# Designing a helical minibinder against a putative D-alanine-poly(phosphoribitol) ligase subunit

The surface this binder covers is a patch of helices and loops, hydrophobic in the middle and bordered by polar and charged side chains. It belongs to subunit 2 of a putative D-alanine-poly(phosphoribitol) ligase from Nitrospirota, and the sequence may be just one domain of that modular protein.

Target: MRTAQETALAKHITEWVKRGRSTNGVDVPDFSEDTDLIAAGILDSRGFIEMMLEVEQQTGNRIDLNDIDPSEFTTIKGLCRCAMSQASPC

Starting binder, 91 residues: SPSPKELIKRFADIILFFEKEIRKLEKESGKKSKKLLKLIKELAEIFKRQMVQNFSEKEQKKIIKEKIKNAKDEEEKEIFEAVLEYVKENN

Predicted complex (target, then binder):
Amino acid sequence: MRTAQETALAKHITEWVKRGRSTNGVDVPDFSEDTDLIAAGILDSRGFIEMMLEVEQQTGNRIDLNDIDPSEFTTIKGLCRCAMSQASPC
Amino acid sequence: SPSPKELIKRFADIILFFEKEIRKLEKESGKKSKKLLKLIKELAEIFKRQMVQNFSEKEQKKIIKEKIKNAKDEEEKEIFEAVLEYVKENN
Repeated sequence: MRTAQETALAKHITEWVKRGRSTNGVDVPDFSEDTDLIAAGILDSRGFIEMMLEVEQQTGNRIDLNDIDPSEFTTIKGLCRCAMSQASPC
Repeated sequence: SPSPKELIKRFADIILFFEKEIRKLEKESGKKSKKLLKLIKELAEIFKRQMVQNFSEKEQKKIIKEKIKNAKDEEEKEIFEAVLEYVKENN
């Protein structure tokens, strides 16, 4: 079950990734919050970590990768769900 | 912008996550588990290569040794010891 906050975060992160790719002069292919960003070649490892940090900044939460489904690990949906499940950490 | 130290720590956490999942999946059987295992092994290797390529060997070793010292259990320690050897062999 997804909250409106989680959905809005996922939309924000999706747009953030698209903005980063368009400023590099590359056509931004269609992808969704369910796309494996590493396997599809949308982000490299550094870009993926930078996206994780943006999620942490937007939520104020630290992402704990032990709480995420490995099949969704490299998706925006999976990271945003994980970050929102830890509401209001220190 | 994140510091090199912070980025290395995050790479290490991601590598640990993948290596733990690899160990878990190697004990399972089934078509779904084998596909997922292959994917996760490829991702683990990608992150290790990118860590080595993007950061200094000195800082990588410092961070990974700290992770070994602070490991919560024997599995985590073993994984980070293997990561430390990877860093030494690939720089």

All structures and outcomes here come from a model's predictions, with nothing measured. Each trial makes substitutions in the template, the best binder so far. The first template is the starting binder, which the model cannot place on the target with confidence.

## Trial 1

With isoleucine in place of Glu6, isoleucine in place of Phe17 and glutamine in place of Phe47, computed binding goes down. Two aromatic rings leave the binder's first and second helices, but neither version has a reliable pose, so contacts cannot explain the drop.

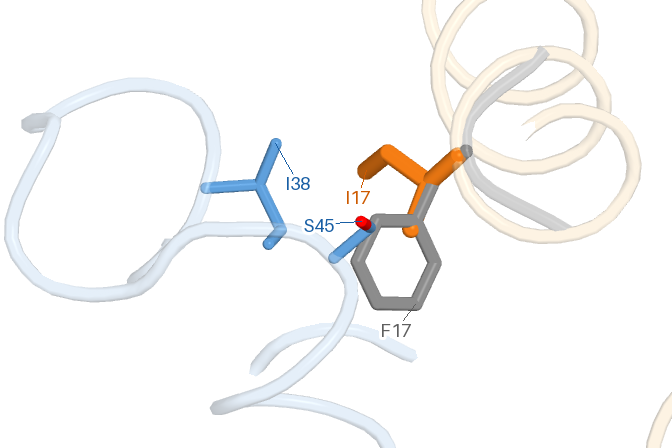
Isoleucine in place of Phe17, with the old binder laid onto the new pose, showing the old side chain in gray, the new one in orange and target Ile38 and Ser45 in blue. These views use one predicted model apiece and draw its polar contacts as dashes; some don't hold up in repeat predictions, and the text doesn't count them.

## Trial 2

Aspartate in place of Pro4, tyrosine in place of Phe11 and glutamate in place of Gln50 make the binder far more likely to bind, by the model. A confident pose appears. Tyr11, on the first helix, packs against target Ser45 and Ile49 and hydrogen-bonds to Ser45 and the Arg46 backbone. Glu50, on the second, hydrogen-bonds to the side chain and backbone of target Ser45, despite the like charge of Asp44 nearby. Asp4 makes no lasting contact.

The new hydroxyl and carboxylate plausibly anchor the binder together, though their effects are not separated. This variant becomes the template.

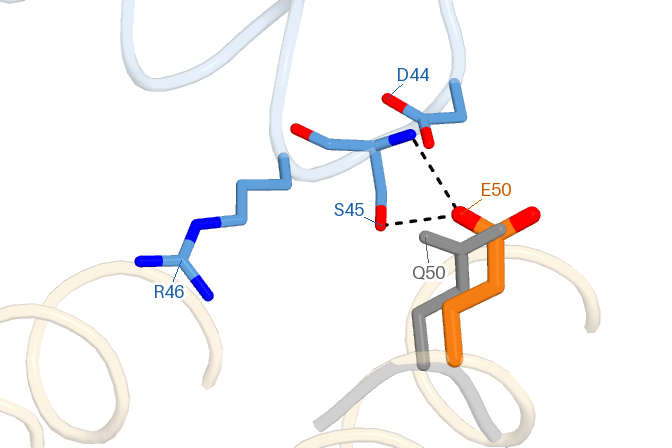
Glutamate in place of Gln50, with target Asp44, Ser45 and Arg46.

## Trial 3

Methionine in place of Asp13, valine in place of Phe17 and leucine in place of Phe47 are predicted to be severely damaging. No dependable pose remains. In the template, Asp13 only grazes target Leu65, whereas Phe17 lies against Leu65, Ile68, Pro70 and Phe73, and Phe47 against Ile38, Ser45, Phe48 and Ile49. Smaller aliphatic side chains probably cannot cover these broad patches.

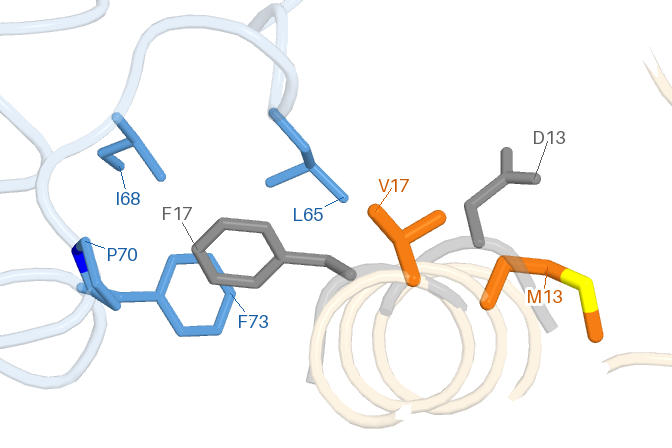
Valine in place of Phe17 and methionine in place of Asp13, laid onto the template's pose, with target Leu65, Ile68, Pro70 and Phe73.

## Trial 4

The calculation strongly disfavors asparagine in place of Tyr11, leucine in place of Phe17 and valine in place of Ile40. The binder's position becomes uncertain. All three side chains shrink, which may compromise both Tyr11's hydrogen bonds and the packing of Phe17 and Ile40 around target Pro70.

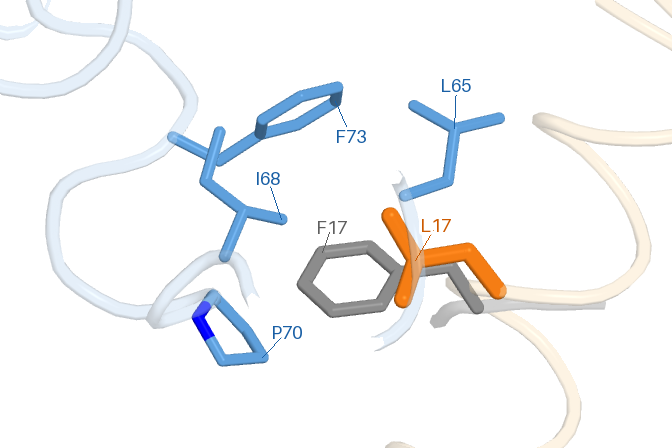
Leucine in place of Phe17, with target Leu65, Ile68, Pro70 and Phe73.

## Trial 5

Histidine in place of Pro2, serine in place of Tyr11 and phenylalanine in place of Glu21 lower computed binding. His2 and Phe21 keep their predecessors' contacts with target Leu53 and Pro70, respectively. Ser11 merely brushes target Ile49 and loses the hydrogen bonds, suggesting that a hydroxyl here needs tyrosine's reach. New packing by binder Leu7 and Phe18 does not make up for the losses, which include Leu36's contact with target Ser71.

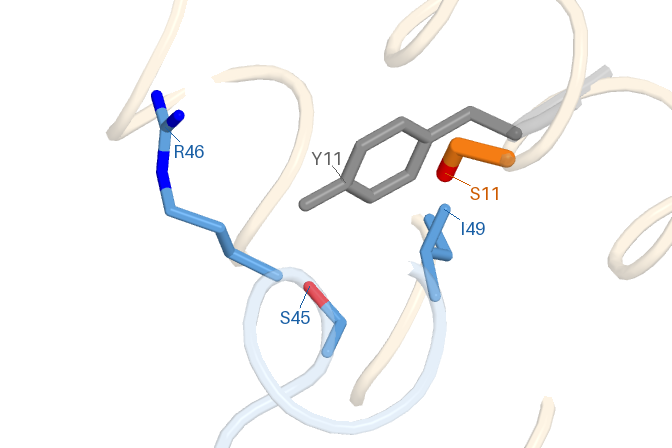
Serine in place of Tyr11, with target Ser45, Arg46 and Ile49.

## Trial 6

Computed binding falls sharply with alanine in place of Ile14, valine in place of Ile46 and alanine in place of Glu50. The template's Ile14 nestles among target Ile49, Met52 and Phe73, while Ala14 scarcely reaches Phe73. Ala50 has no side chain capable of hydrogen bonding to target Ser45. The binder shifts, Val46 meets target Leu65 instead of Ile38, and Tyr11 also loses its bond to Ser45. Both the hydrophobic center and the polar anchor appear weakened.

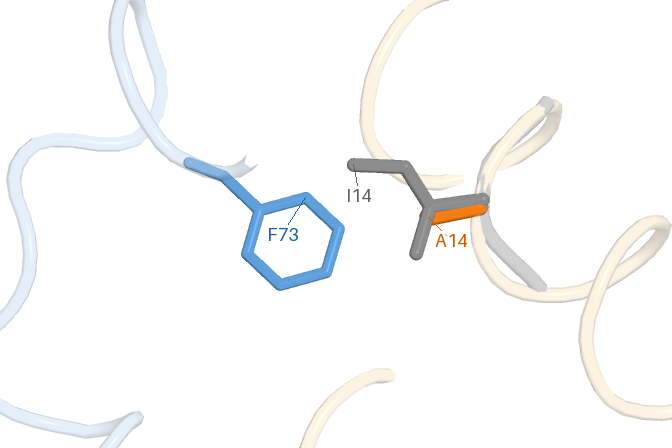
Alanine in place of Ile14, with the old binder laid onto the new pose and target Phe73 drawn.

## Trial 7

Threonine in place of Ile14, lysine in place of Phe17 and isoleucine in place of Phe47 leave the binder much less likely to bind, by the model. There is no trustworthy pose. A hydroxyl and a positive charge are probably poor partners for the hydrophobic surface around target Phe73, and the ring at binder position 47 is gone too.

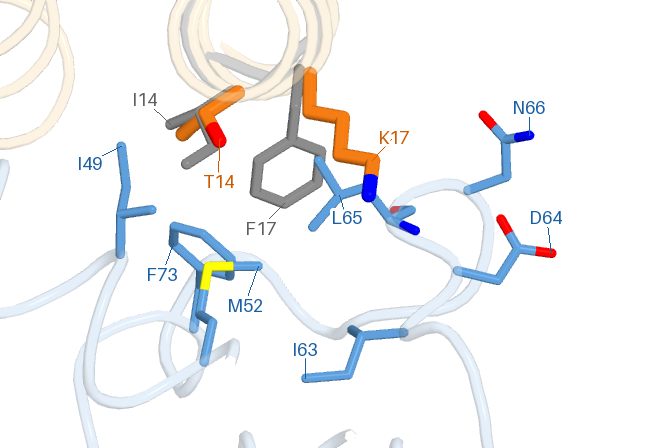
Lysine in place of Phe17 and threonine in place of Ile14, laid onto the template's pose, with target residues including Ile49, Met52, Leu65 and Phe73.

## Trial 8

Leucine in place of Pro2, valine in place of Ile14 and aspartate in place of Phe17 are heavily disfavored by the calculation. The pose moves. Leu2 leaves target Leu53, and Val14 touches Met52 and Leu65 instead of Ile49 and Phe73. Asp17 hydrogen-bonds to target Asn66 and the Leu65 backbone but sits near the negative Asp64. These new bonds seem a poor exchange for the ring's packing and for binder Glu50's hydrogen bonds to target Ser45, which also disappear.

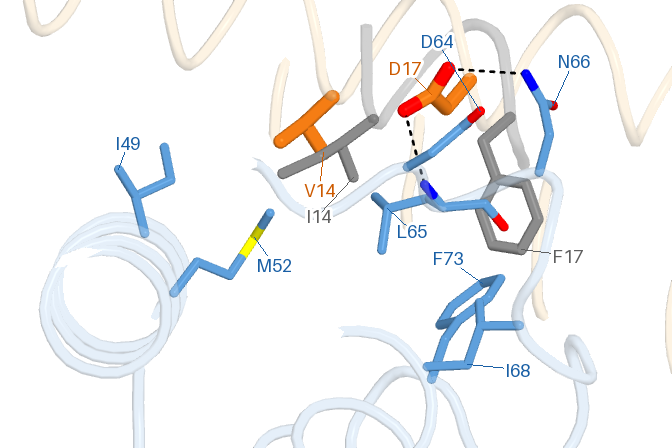
Aspartate in place of Phe17 and valine in place of Ile14, with target residues including Met52, Asp64, Leu65 and Asn66.

## Trial 9

Phenylalanine in place of Leu36, methionine in place of Ile40 and aspartate in place of Glu50 are predicted to be tolerated, with little net change. On the second helix, Phe36 contacts target Pro70 as well as Ser71, while Met40 draws back from Pro70. The shorter Asp50 keeps a hydrogen bond to target Ser45, loses the backbone bond and no longer crowds Asp44. Some packing on target Ile38 and Thr74 is also lost. Gains and losses may cancel, and the template stays.

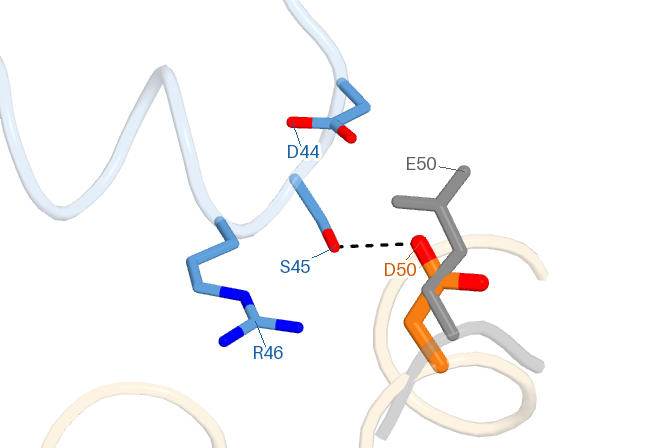
Aspartate in place of Glu50, with target Asp44, Ser45 and Arg46.

## Trial 10

With asparagine in place of Glu6, valine in place of Phe17 and aspartate in place of Glu21, computed binding drops steeply. The model cannot settle on a pose. Glu6 has no stable target contact to lose, but Phe17 and Glu21 both rest on target Pro70, so shortening them probably uncovers that loop.

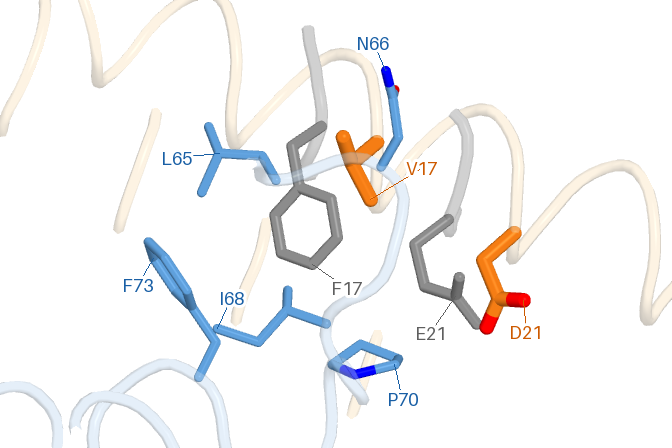
Valine in place of Phe17 and aspartate in place of Glu21, laid onto the template's pose, with target residues including Leu65, Pro70 and Phe73.

## Trial 11

Glutamate in place of Asp13, aspartate in place of Glu21 and glutamine in place of Glu50 are predicted to be highly damaging. Conservative as they look, they leave no confident pose. Gln50 restores the starting residue, and its neutral amide may accept hydrogen bonds from target Ser45 less well than a carboxylate. Asp21, shared with the previous trial, could also contribute.

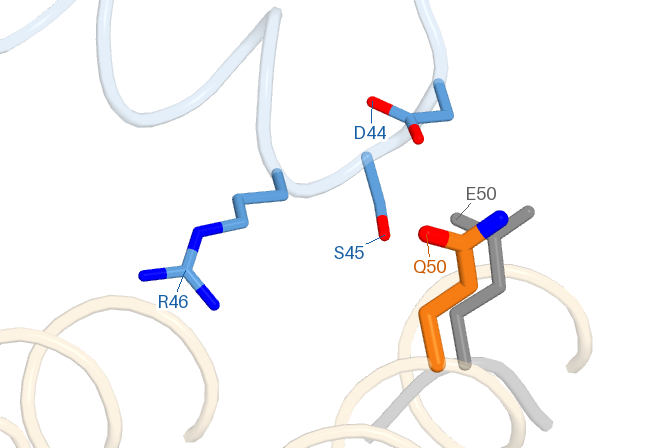
Glutamine in place of Glu50, with target Asp44, Ser45 and Arg46.

## Trial 12

The binder is far less likely to bind, by the model, with glutamine in place of Leu7, phenylalanine in place of Ile14 and glycine in place of Phe47. Its placement is unresolved. Leu7 only skims target Arg46 and Ile49, so the other substitutions are likelier causes. Phe14 may be too bulky beside target Met52, while Gly47 removes the packing against target Phe48 and may loosen the binder's helix.

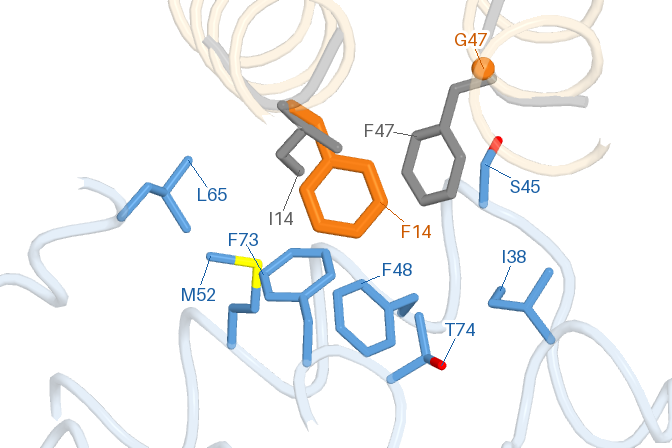
Phenylalanine in place of Ile14 and glycine in place of Phe47, laid onto the template's pose, with target residues including Phe48, Met52 and Phe73.

## Trial 13

Isoleucine in place of Leu39, arginine in place of Ile40 and lysine in place of Glu50 send computed binding far down. No reliable pose emerges. Leu39 hardly meets the target, while Arg40 puts a charge where isoleucine packs on target Pro70. Lysine might seem to suit target Asp44, but its side chain cannot accept the hydrogen bonds that Ser45 offers.

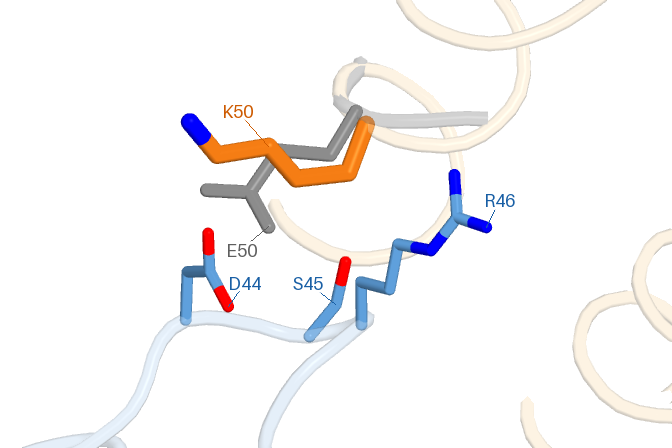
Lysine in place of Glu50, laid onto the template's pose, with target Asp44, Ser45 and Arg46.

## Trial 14

Valine in place of Pro2, glutamate in place of Asp13 and glutamine in place of Glu21 leave computed binding about level. Val2 and Gln21 preserve the packing on target Leu53 and Pro70, respectively. Glu13, longer than aspartate, forms a salt bridge with target Arg62, while binder Phe47 loses touch with target Ile38. The bridge brings no net gain in this combination, and the template is retained.

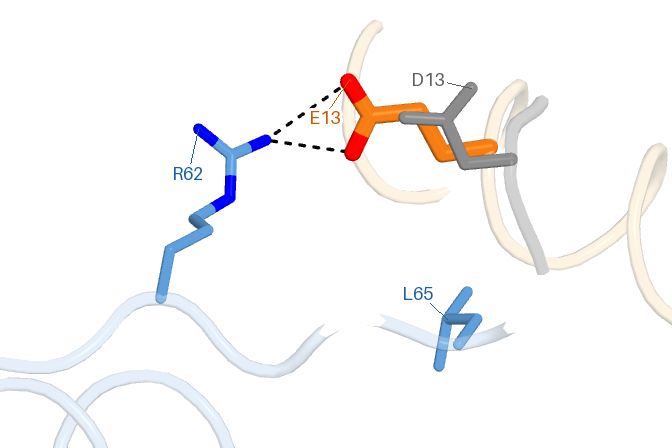
Glutamate in place of Asp13, with target Arg62 and Leu65.

## Trial 15

Glutamate in place of Phe18, leucine in place of Ile46 and lysine in place of Phe47 are strongly disfavored by the calculation. The pose becomes indeterminate. Leu46 keeps the hydrophobic character facing target Ile38, but the others put charges where rings meet target Phe73 and Phe48. Burying those charges would probably be costly.

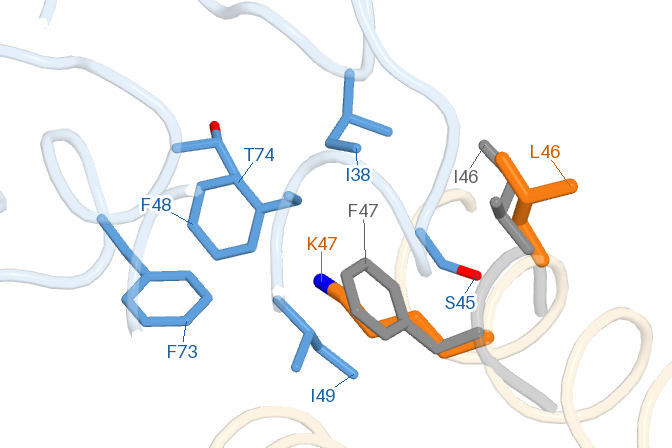
Lysine in place of Phe47 and leucine in place of Ile46, laid onto the template's pose, with target residues including Ile38, Phe48 and Phe73.

## Trial 16

Alanine in place of Arg10, threonine in place of Ile14 and threonine in place of Glu21 cause a large fall in computed binding. Ala10 still touches target Ile49 but gives up arginine's salt bridge to Glu56. Thr14 retains target Phe73 and loses Ile49 and Met52, while Thr21 stays on Pro70. Binder Asp13 now pairs with target Arg62, perhaps freed by the removal of Arg10's neighboring positive charge. That apparently cannot offset the lost bridge and thinner packing, including at target Ile38 and Thr74.

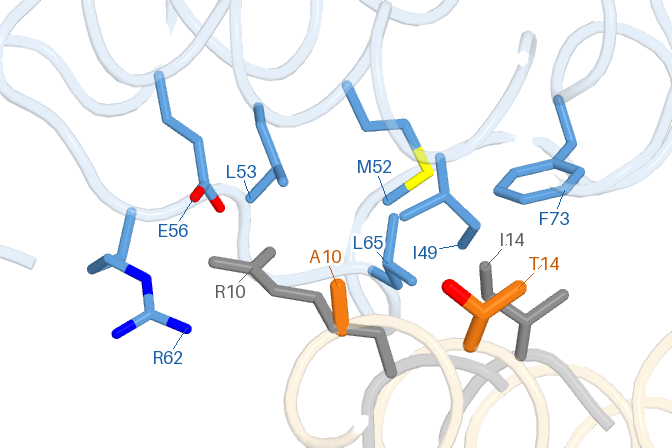
Threonine in place of Ile14 and alanine in place of Arg10, with target residues including Ile49, Met52, Glu56 and Arg62.

## Trial 17

Glutamate in place of Asp13, leucine in place of Phe18 and leucine in place of Glu59 are predicted to be advantageous. Glu13 again bridges to target Arg62, and Leu18 maintains the contact with Phe73. Leu59, on the third helix, has no persistent target contact. Binder Ile46 and Phe47 both let go of target Ile38. The salt bridge may help, but it also appears in trial 14 without a gain, so the contacts do not fully explain the result. This variant becomes the template.

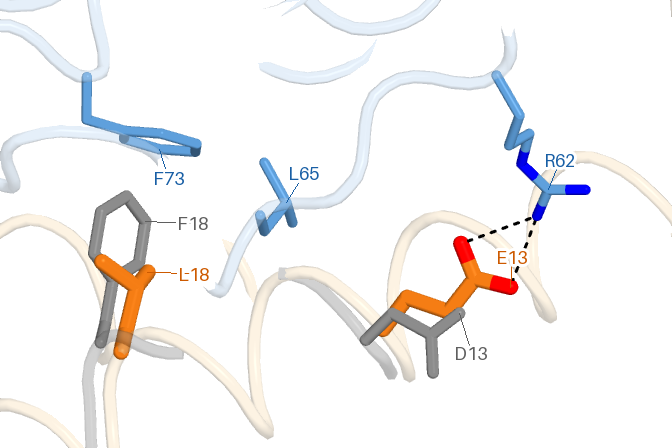
Glutamate in place of Asp13 and leucine in place of Phe18, with target Arg62, Leu65 and Phe73.

## The resulting design

The best design comes from trial 17 and carries Asp4, Tyr11 and Glu50 from trial 2, plus Glu13, Leu18 and Leu59. Its modelled interface is confident, and its computed binding is far above that of the starting binder.

Final binder: SPSDKELIKRYAEIILFLEKEIRKLEKESGKKSKKLLKLIKELAEIFKREMVQNFSEKLQKKIIKEKIKNAKDEEEKEIFEAVLEYVKENN

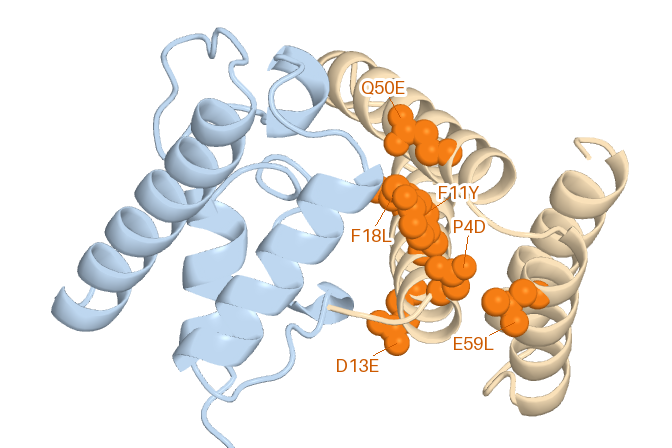
The final complex, with the target in pale blue, the binder in pale orange and the side chains that differ from the start as orange spheres.

## What this target wants from a binder

Because substitutions come in groups, preferences at single positions are inferences. The predictions favor a hydrophobic center built from binder Ile14 against target Ile49, Met52, Leu65 and Phe73, with phenylalanines at binder positions 17 and 47. Phe17 covers the target from Leu65 to Phe73, and Phe47 meets Ser45, Phe48 and Phe73. Binder Leu18, Leu36, Ile40 and Leu43 extend this packing.

Around target Ser45, they favor a tyrosine at binder position 11 and a carboxylate at 50, either glutamate or possibly aspartate. At the charged edge, binder Arg10 pairs with target Glu56, and binder Glu13 with target Arg62. Binder positions 2 and 21 appear to allow some variation.

The predictions argue against resizing Ile14, replacing either central ring, shortening Tyr11, removing the negative charge at position 50, or pointing charged side chains into the hydrophobic center.